# Changes to a nanobody against a SUKH-3 immunity protein

The target was the SUKH-3 immunity protein of a toxin-antitoxin system from Actinomycetes.

Target sequence: MTVAITPRPLNSRERGVLQLVLSQEFPGAAELLAQIDLVEVYAQWGPESASVDVRVREGAPPSVVSGLVPVRSIVVDEAGSLFGEILLWVADGYLAAIEFAWYGDEPPRTLPEARMISTEVQADQ

Starting nanobody, numbered sequentially along the chain: QLQLVESGGGLVQAGGSMRLSCAASRNNGIRLMGWHRQAPGKQRELVAKILLSLPAYADSVKGRFTISRDNTKNTVYLQMNSLKVEDTAVYYCAARLPGSSEDYWGQGTQVTVSS

Predicted starting complex, target first:
């Protein structure tokens, strides 16, 4: 259930995750990376959810990415065990959502630190 | 509105194999799917789960059970090998949608392992 919030800029965890993932080498990455400073967070995917809907203010060119950013982003805990996955969603060439998919019984309330994320660009090319 | 339908349960001899299936209805947003089981007089316990394509298993079944997923059919499978009498339980399918804090549950399918 989406919960509207007062629109705000990215927080430090959200920015760190986006910078890590969008710094990877794939077509359209540079355009998405340039959008980061224009992002507003306007809804959560549930009460206190770390997964959020975002929109990009005017002024940035669109990316060629459609749908899911092609970077597999695996989240591990301090013990190195699989904890979840980050999915970045793009609509009409603009960042649209940051999703944290998790294994545990409780939804995470914050995005992980970037150091907890292992990235791999998907090579379907 | 999400409906989960388990199939494939039944009676099997110890040492045998069985494959369970769980089909989800028309919702394509499922992130986590998994299997739990409940033996008579015991609490429901996790057996295996798969987040998108990444599986995890309870220690008691690791190496014997394999979870897999067909995303085109919203279906998860549990291949159970080297079955033991202790595996006898009702097996429940569970699924998690994006943004949901609670899982959806199927009706369960009985697995009985005879010695």

All structures and effects described here came from a computational model's assessment of the interface, and none was measured.

## p.Arg96Val

The starting nanobody served as the first template. Its CDR3 residue Arg96, changed here to valine, lay against target Trp102 and hydrogen-bonded to the backbone of target Trp102 and Gly104. Predicted affinity was far lower, and the change was dropped. The variant could not be placed reliably on the target, probably because valine has neither the reach nor the donor groups for those bonds.

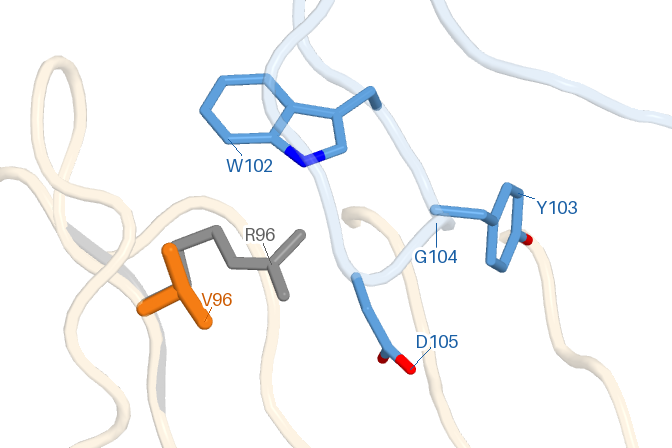
The p.Arg96Val variant is overlaid on the template's pose, with the old side chain gray, the new one orange, and target Trp102, Tyr103, Gly104 and Asp105 blue. Dashes in these pictures mark polar contacts in a single prediction; some don't hold up in repeat predictions, and the text doesn't count them.

## p.Ala56Lys

In CDR2, lysine replaced Ala56, which rested against target Tyr103. This design had higher predicted affinity and became the template. Lys56 kept the tyrosine contact and added a hydrogen bond to the backbone of target Leu82. Its longer aliphatic stem may have covered the ring better than a methyl group could, so the gain need not have come from the new bond.

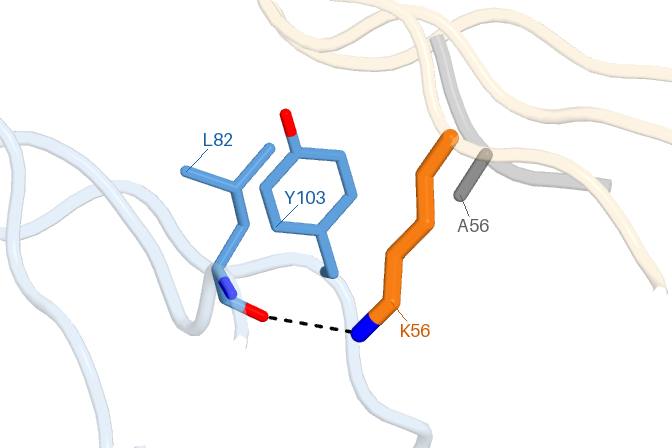
The p.Ala56Lys change is shown beside target Leu82 and Tyr103.

## p.Leu51Ile

Leu51 of CDR2, seated against target Gly84, Ala101, Trp102 and Tyr103, was exchanged for its isomer isoleucine. Predicted affinity came out lower, so leucine stayed. Ile51 touched the same residues and also target Glu85, while binder Leu52 lost Glu85 and binder Arg31 gained target Leu87. Branching closer to the backbone may have fitted this largely strand-built surface less well.

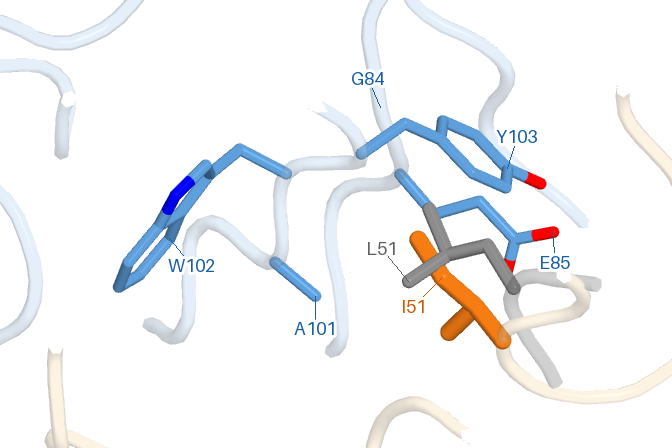
Target Gly84, Glu85, Ala101, Trp102 and Tyr103 are drawn around p.Leu51Ile.

## p.Ser101Val

Ser101 in CDR3 leaned on target Pro107 and was changed to valine. Predicted affinity was essentially unchanged, and the template kept its serine. Valine met the same proline and nothing new, suggesting that this loop contact had little use for a more hydrophobic partner.

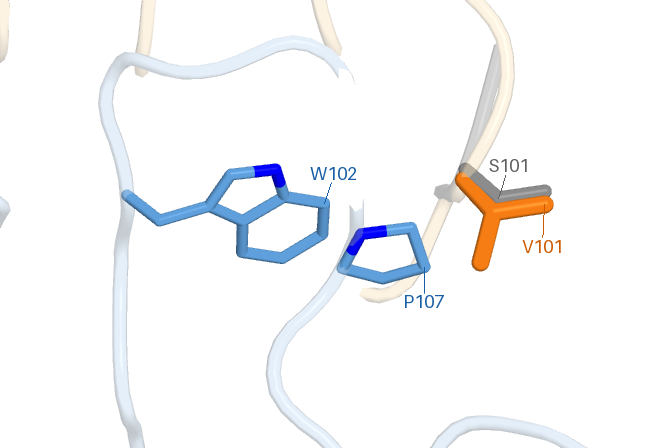
The p.Ser101Val change appears with target Trp102 and Pro107.

## p.Leu97Asp

Aspartate took the place of CDR3 Leu97, which had no consistent contact with the target. The result was lower predicted affinity, and the design was set aside. Asp97 found no partner either, although binder Arg31 now touched target Ala101. The contacts do not explain the loss; an effect on the loop's shape is one possibility.

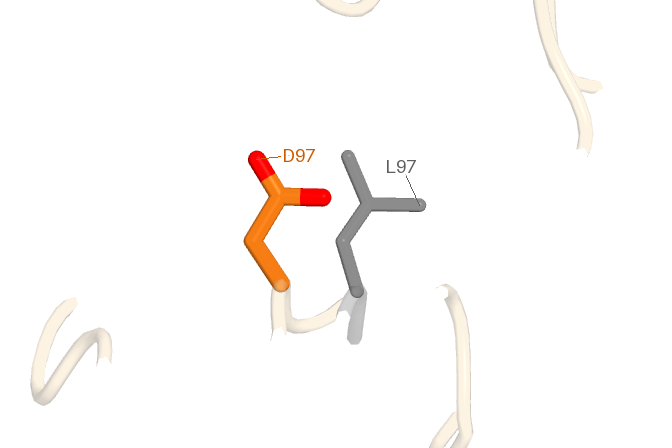
The p.Leu97Asp change is shown with no target residue near enough to draw.

## p.Arg96Ile

This design put isoleucine at binder Arg96, the residue that contacted target Trp102 and bonded to the main chain there and at Gly104. Predicted affinity fell far below the template's, and arginine was retained. As with valine, no dependable binding geometry emerged. Extra hydrocarbon apparently could not substitute for the guanidinium group's hydrogen bonds.

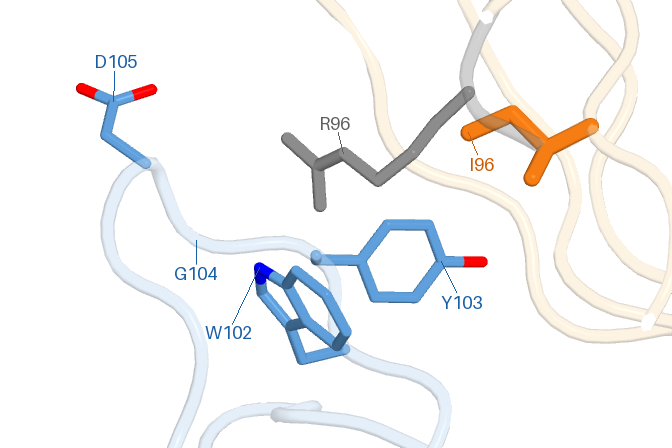
Target Trp102, Tyr103, Gly104 and Asp105 accompany p.Arg96Ile.

## p.Pro98Arg

Pro98 of CDR3, which sat against target Trp45, was changed to arginine. Predicted affinity was higher, and Arg98 joined Lys56 in the template. The partner was still Trp45, so the contacts alone give no clear reason. Arginine can lie along an indole ring and make a cation-π interaction, and removing proline may also have let the loop settle differently.

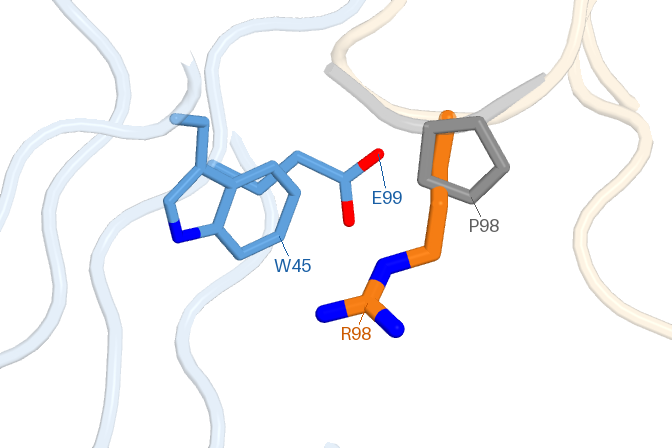
The p.Pro98Arg change is seen with target Trp45 and Glu99.

## p.Gly99Leu

Binder Gly99 only grazed target Trp45 and Trp102, and this design gave it a leucine side chain. That lowered predicted affinity, so glycine remained. Leu99 lay against target Thr2 and Trp45 and formed a main-chain hydrogen bond with the backbone of target Met1. Contacts with a possibly mobile chain end may have been worth less than glycine's conformational freedom in CDR3.

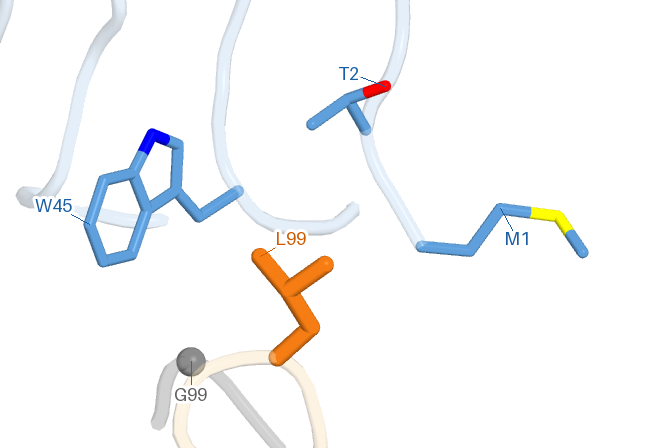
Target Met1, Thr2 and Trp45 are drawn with p.Gly99Leu.

## p.Leu51Val

Binder Leu51, which covered target Gly84 and Ala101 through Tyr103, was shortened to valine. A much lower predicted affinity ruled the change out. The modelled complex was too uncertain for contacts to be read. Valine is β-branched like isoleucine but smaller, so the two results suggest that both leucine's shape and its length mattered.

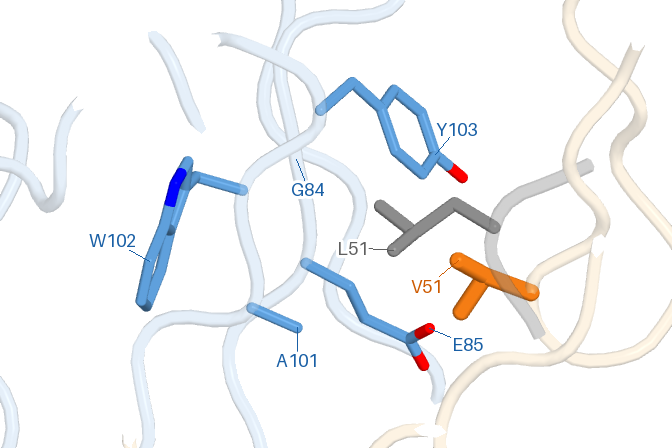
The p.Leu51Val change is shown among target Gly84, Glu85, Ala101, Trp102 and Tyr103.

## p.Lys56Leu

Leucine was substituted for binder Lys56, which touched target Tyr103 and bonded to the backbone of target Leu82. Predicted affinity held about level, and lysine stayed in the template. Leu56 lost the hydrogen bond but still lay on the tyrosine. This suggests that the earlier gain over alanine owed more to nonpolar packing than to the bond or the charge.

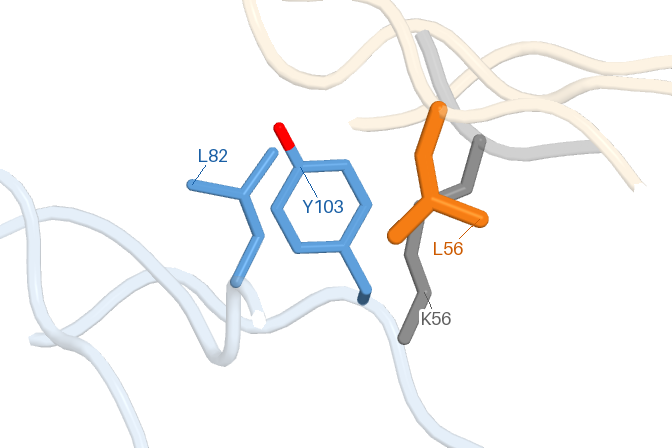
Target Leu82 and Tyr103 appear beside p.Lys56Leu.

## p.Lys56Glu

The same Lys56, with its contacts to target Leu82 and Tyr103, was next changed to glutamate. Predicted affinity was far lower, and the template was left alone. Glu56 made only glancing contact with either residue. A carboxylate cannot donate a hydrogen bond to a backbone carbonyl and is costly to shield from water, which probably made it a poor neighbor for this patch.

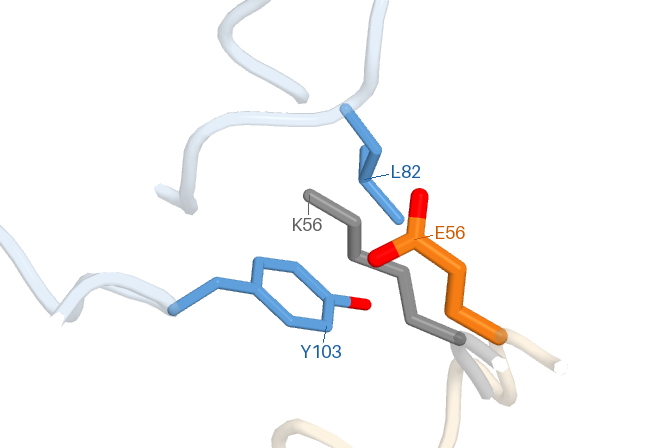
The p.Lys56Glu change is drawn with target Leu82 and Tyr103.

## p.Leu54Phe

Leu54 in CDR2 nestled against target Ile74 and Leu82 while its backbone hydrogen-bonded to target Tyr103. With phenylalanine in its place, predicted affinity was much lower, and the change was discarded. Phe54 kept the bond and the Ile74 contact but touched target Arg72 instead of Leu82. The rigid ring was probably too large for the aliphatic niche that leucine had occupied.

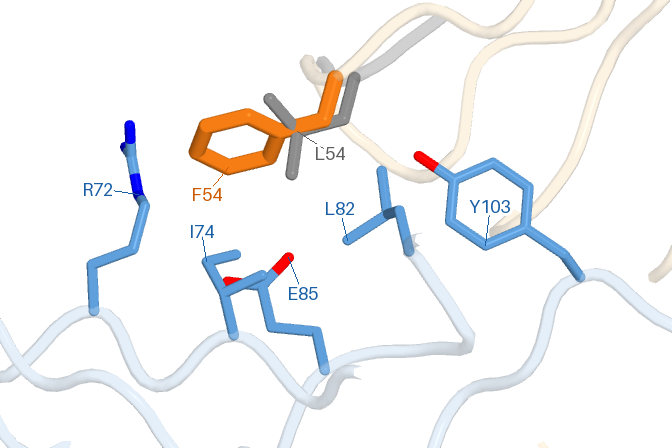
Target Arg72, Ile74, Leu82, Glu85 and Tyr103 are shown around p.Leu54Phe.

## p.Leu32Met

In CDR1, Leu32 contacted target Tyr103 and was changed to methionine. The design had lower predicted affinity and was not carried forward. Met32 touched the same tyrosine, leaving the difference unexplained by contacts, though a more flexible side chain may have supported the ring less firmly.

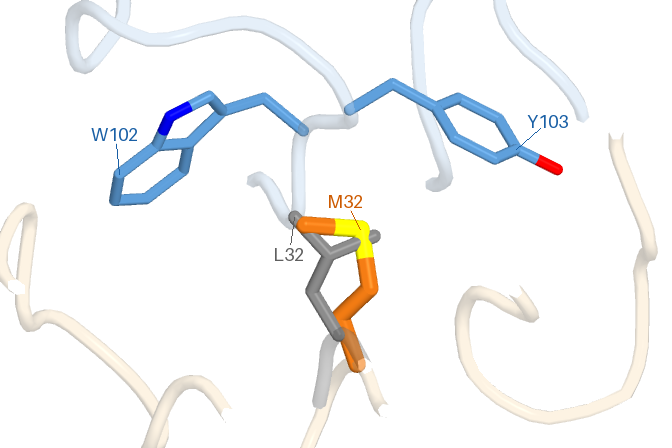
The p.Leu32Met change is shown next to target Trp102 and Tyr103.

## p.Arg96Ser

Serine replaced binder Arg96, the partner of target Trp102 and Gly104. Predicted affinity was lower, and arginine again stayed. Ser96 made no lasting target contact. Binder Arg31 gave up its salt bridge with target Glu99 to lie against Trp102 and bond to its backbone, and binder Leu52 lost target Glu85. Arg31 seemed to fill part of the vacancy at the expense of its own interaction.

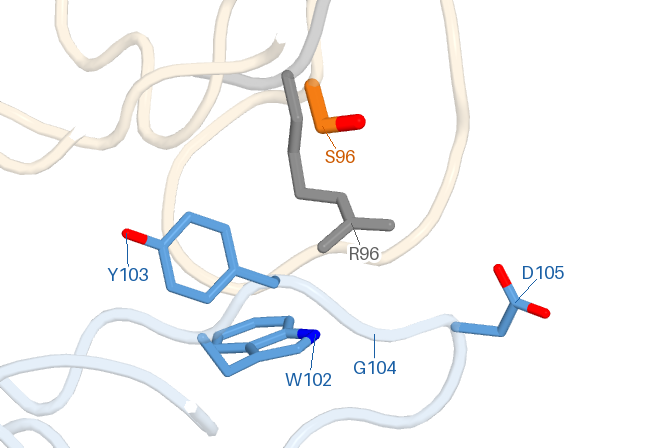
Target Trp102, Tyr103, Gly104 and Asp105 are drawn beside p.Arg96Ser.

## p.Arg31Trp

Arg31 of CDR1, which lay against target Glu99 and formed a salt bridge with it, was changed to tryptophan. Predicted affinity dropped steeply, so the template stood. Trp31 spread over target Trp45 and Glu99 through Trp102 and hydrogen-bonded to Glu99, while binder Arg98 took up a salt bridge with that glutamate. The broader footprint apparently did not make up for losing the original charge pair.

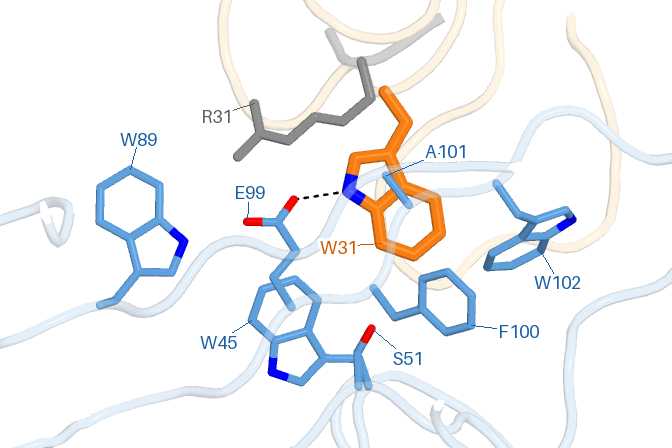
The p.Arg31Trp change appears with target Trp45, Ser51, Trp89, Glu99, Phe100, Ala101 and Trp102.

## p.Pro55Val

Valine was introduced at CDR2 Pro55, which merely brushed target Leu82 and Tyr103. Predicted affinity was far lower, and proline was kept. Val55 was just as peripheral, but neighboring Lys56 lost its bond to the backbone of target Leu82. Since Leu56 had done without that bond, the likelier cause was that proline had been holding CDR2 in a suitable conformation.

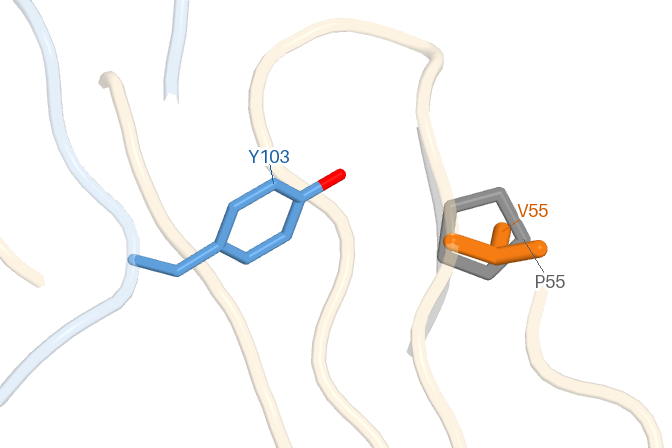
Target Tyr103 is shown with p.Pro55Val.

## p.Arg96His

Histidine was tried at binder Arg96, in place of the side chain that engaged target Trp102 and Gly104. This gave much lower predicted affinity and was not adopted. His96 had no stable hold on the target. Binder Arg31 again left target Glu99 for Trp102, also touching Ala101, and binder Leu52 lost target Glu85. Histidine was probably too short to reproduce arginine's bonds, although the contacts do not show why it fared worse than serine.

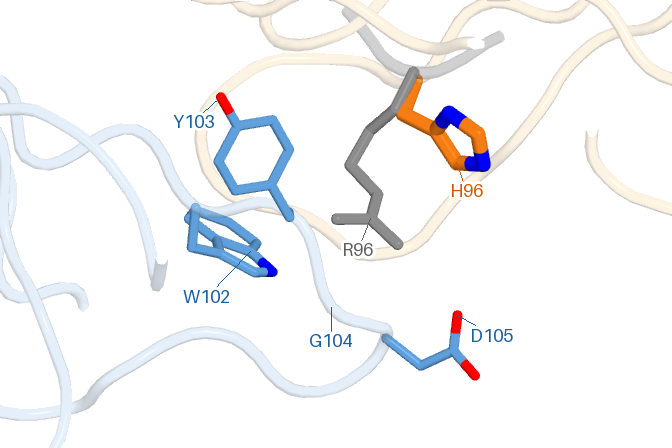
The p.Arg96His change is seen with target Trp102, Tyr103, Gly104 and Asp105.

## p.Asp103Tyr

The binder's Asp103, in CDR3, had no persistent target contact and was changed to tyrosine. Predicted affinity was higher, making this design the template. The new tyrosine hydrogen-bonded to target Asp105, while binder Leu32 lost contact with the target's own Tyr103. The gain could reflect the added bond, the removal of a negative charge near an acidic loop, or both.

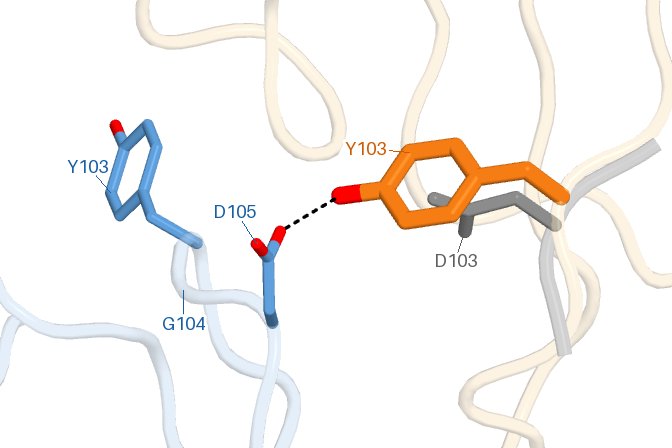
The binder's p.Asp103Tyr change is drawn with target Tyr103, Gly104 and Asp105.

## p.Ala56Lys + p.Pro98Arg + p.Asp103Tyr

The best design overall carried these three changes. Its predicted affinity was far higher than that of the starting nanobody, and its interface was modelled with confidence.

Final sequence: QLQLVESGGGLVQAGGSMRLSCAASRNNGIRLMGWHRQAPGKQRELVAKILLSLPKYADSVKGRFTISRDNTKNTVYLQMNSLKVEDTAVYYCAARLRGSSEYYWGQGTQVTVSS

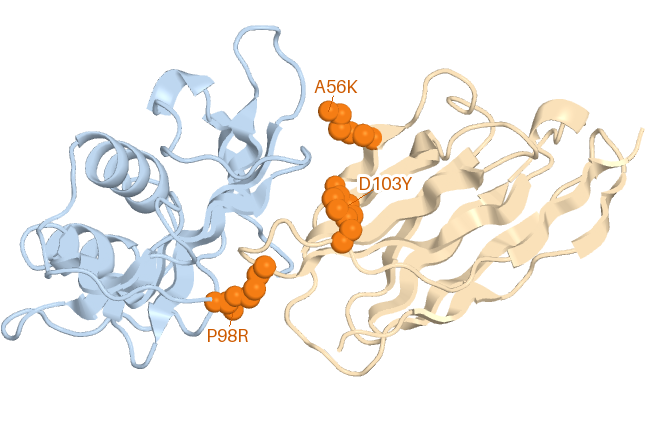
The whole final complex shows the target in pale blue and the binder in pale orange, with the side chains of p.Ala56Lys + p.Pro98Arg + p.Asp103Tyr as orange spheres.

## What the predictions favored

The predictions favored a binder that held the target's Ala101 to Asp105 segment with both CDR2 and CDR3. Binder position 96 called for arginine, which reached the backbone of target Trp102 and Gly104 and outperformed every replacement tried. Arginine was also preferred at binder position 31, opposite target Glu99, and at 98, against target Trp45. At binder position 103, a tyrosine able to bond to target Asp105 did better than aspartate.

In CDR2, the preference was for closely fitting leucines at 51 and 54, proline at 55, and a side chain with a substantial aliphatic portion at 56, either lysine or leucine, against target Tyr103. Binder Lys49 also engaged that tyrosine, Leu52 lay on target Glu85 and Leu87, and Ser53 bonded to target Arg72, but these positions were never varied.

The binder changes to avoid, by these predictions, were β-branched residues at 51, aromatic bulk at 31 or 54, acidic residues at 56 or 97, methionine at 32 and leucine at 99. A broader set of contacts did not ensure higher predicted affinity, and residues with little direct contact, such as binder Pro55, Leu97 and Gly99, were still worth preserving, probably because they shaped the loops.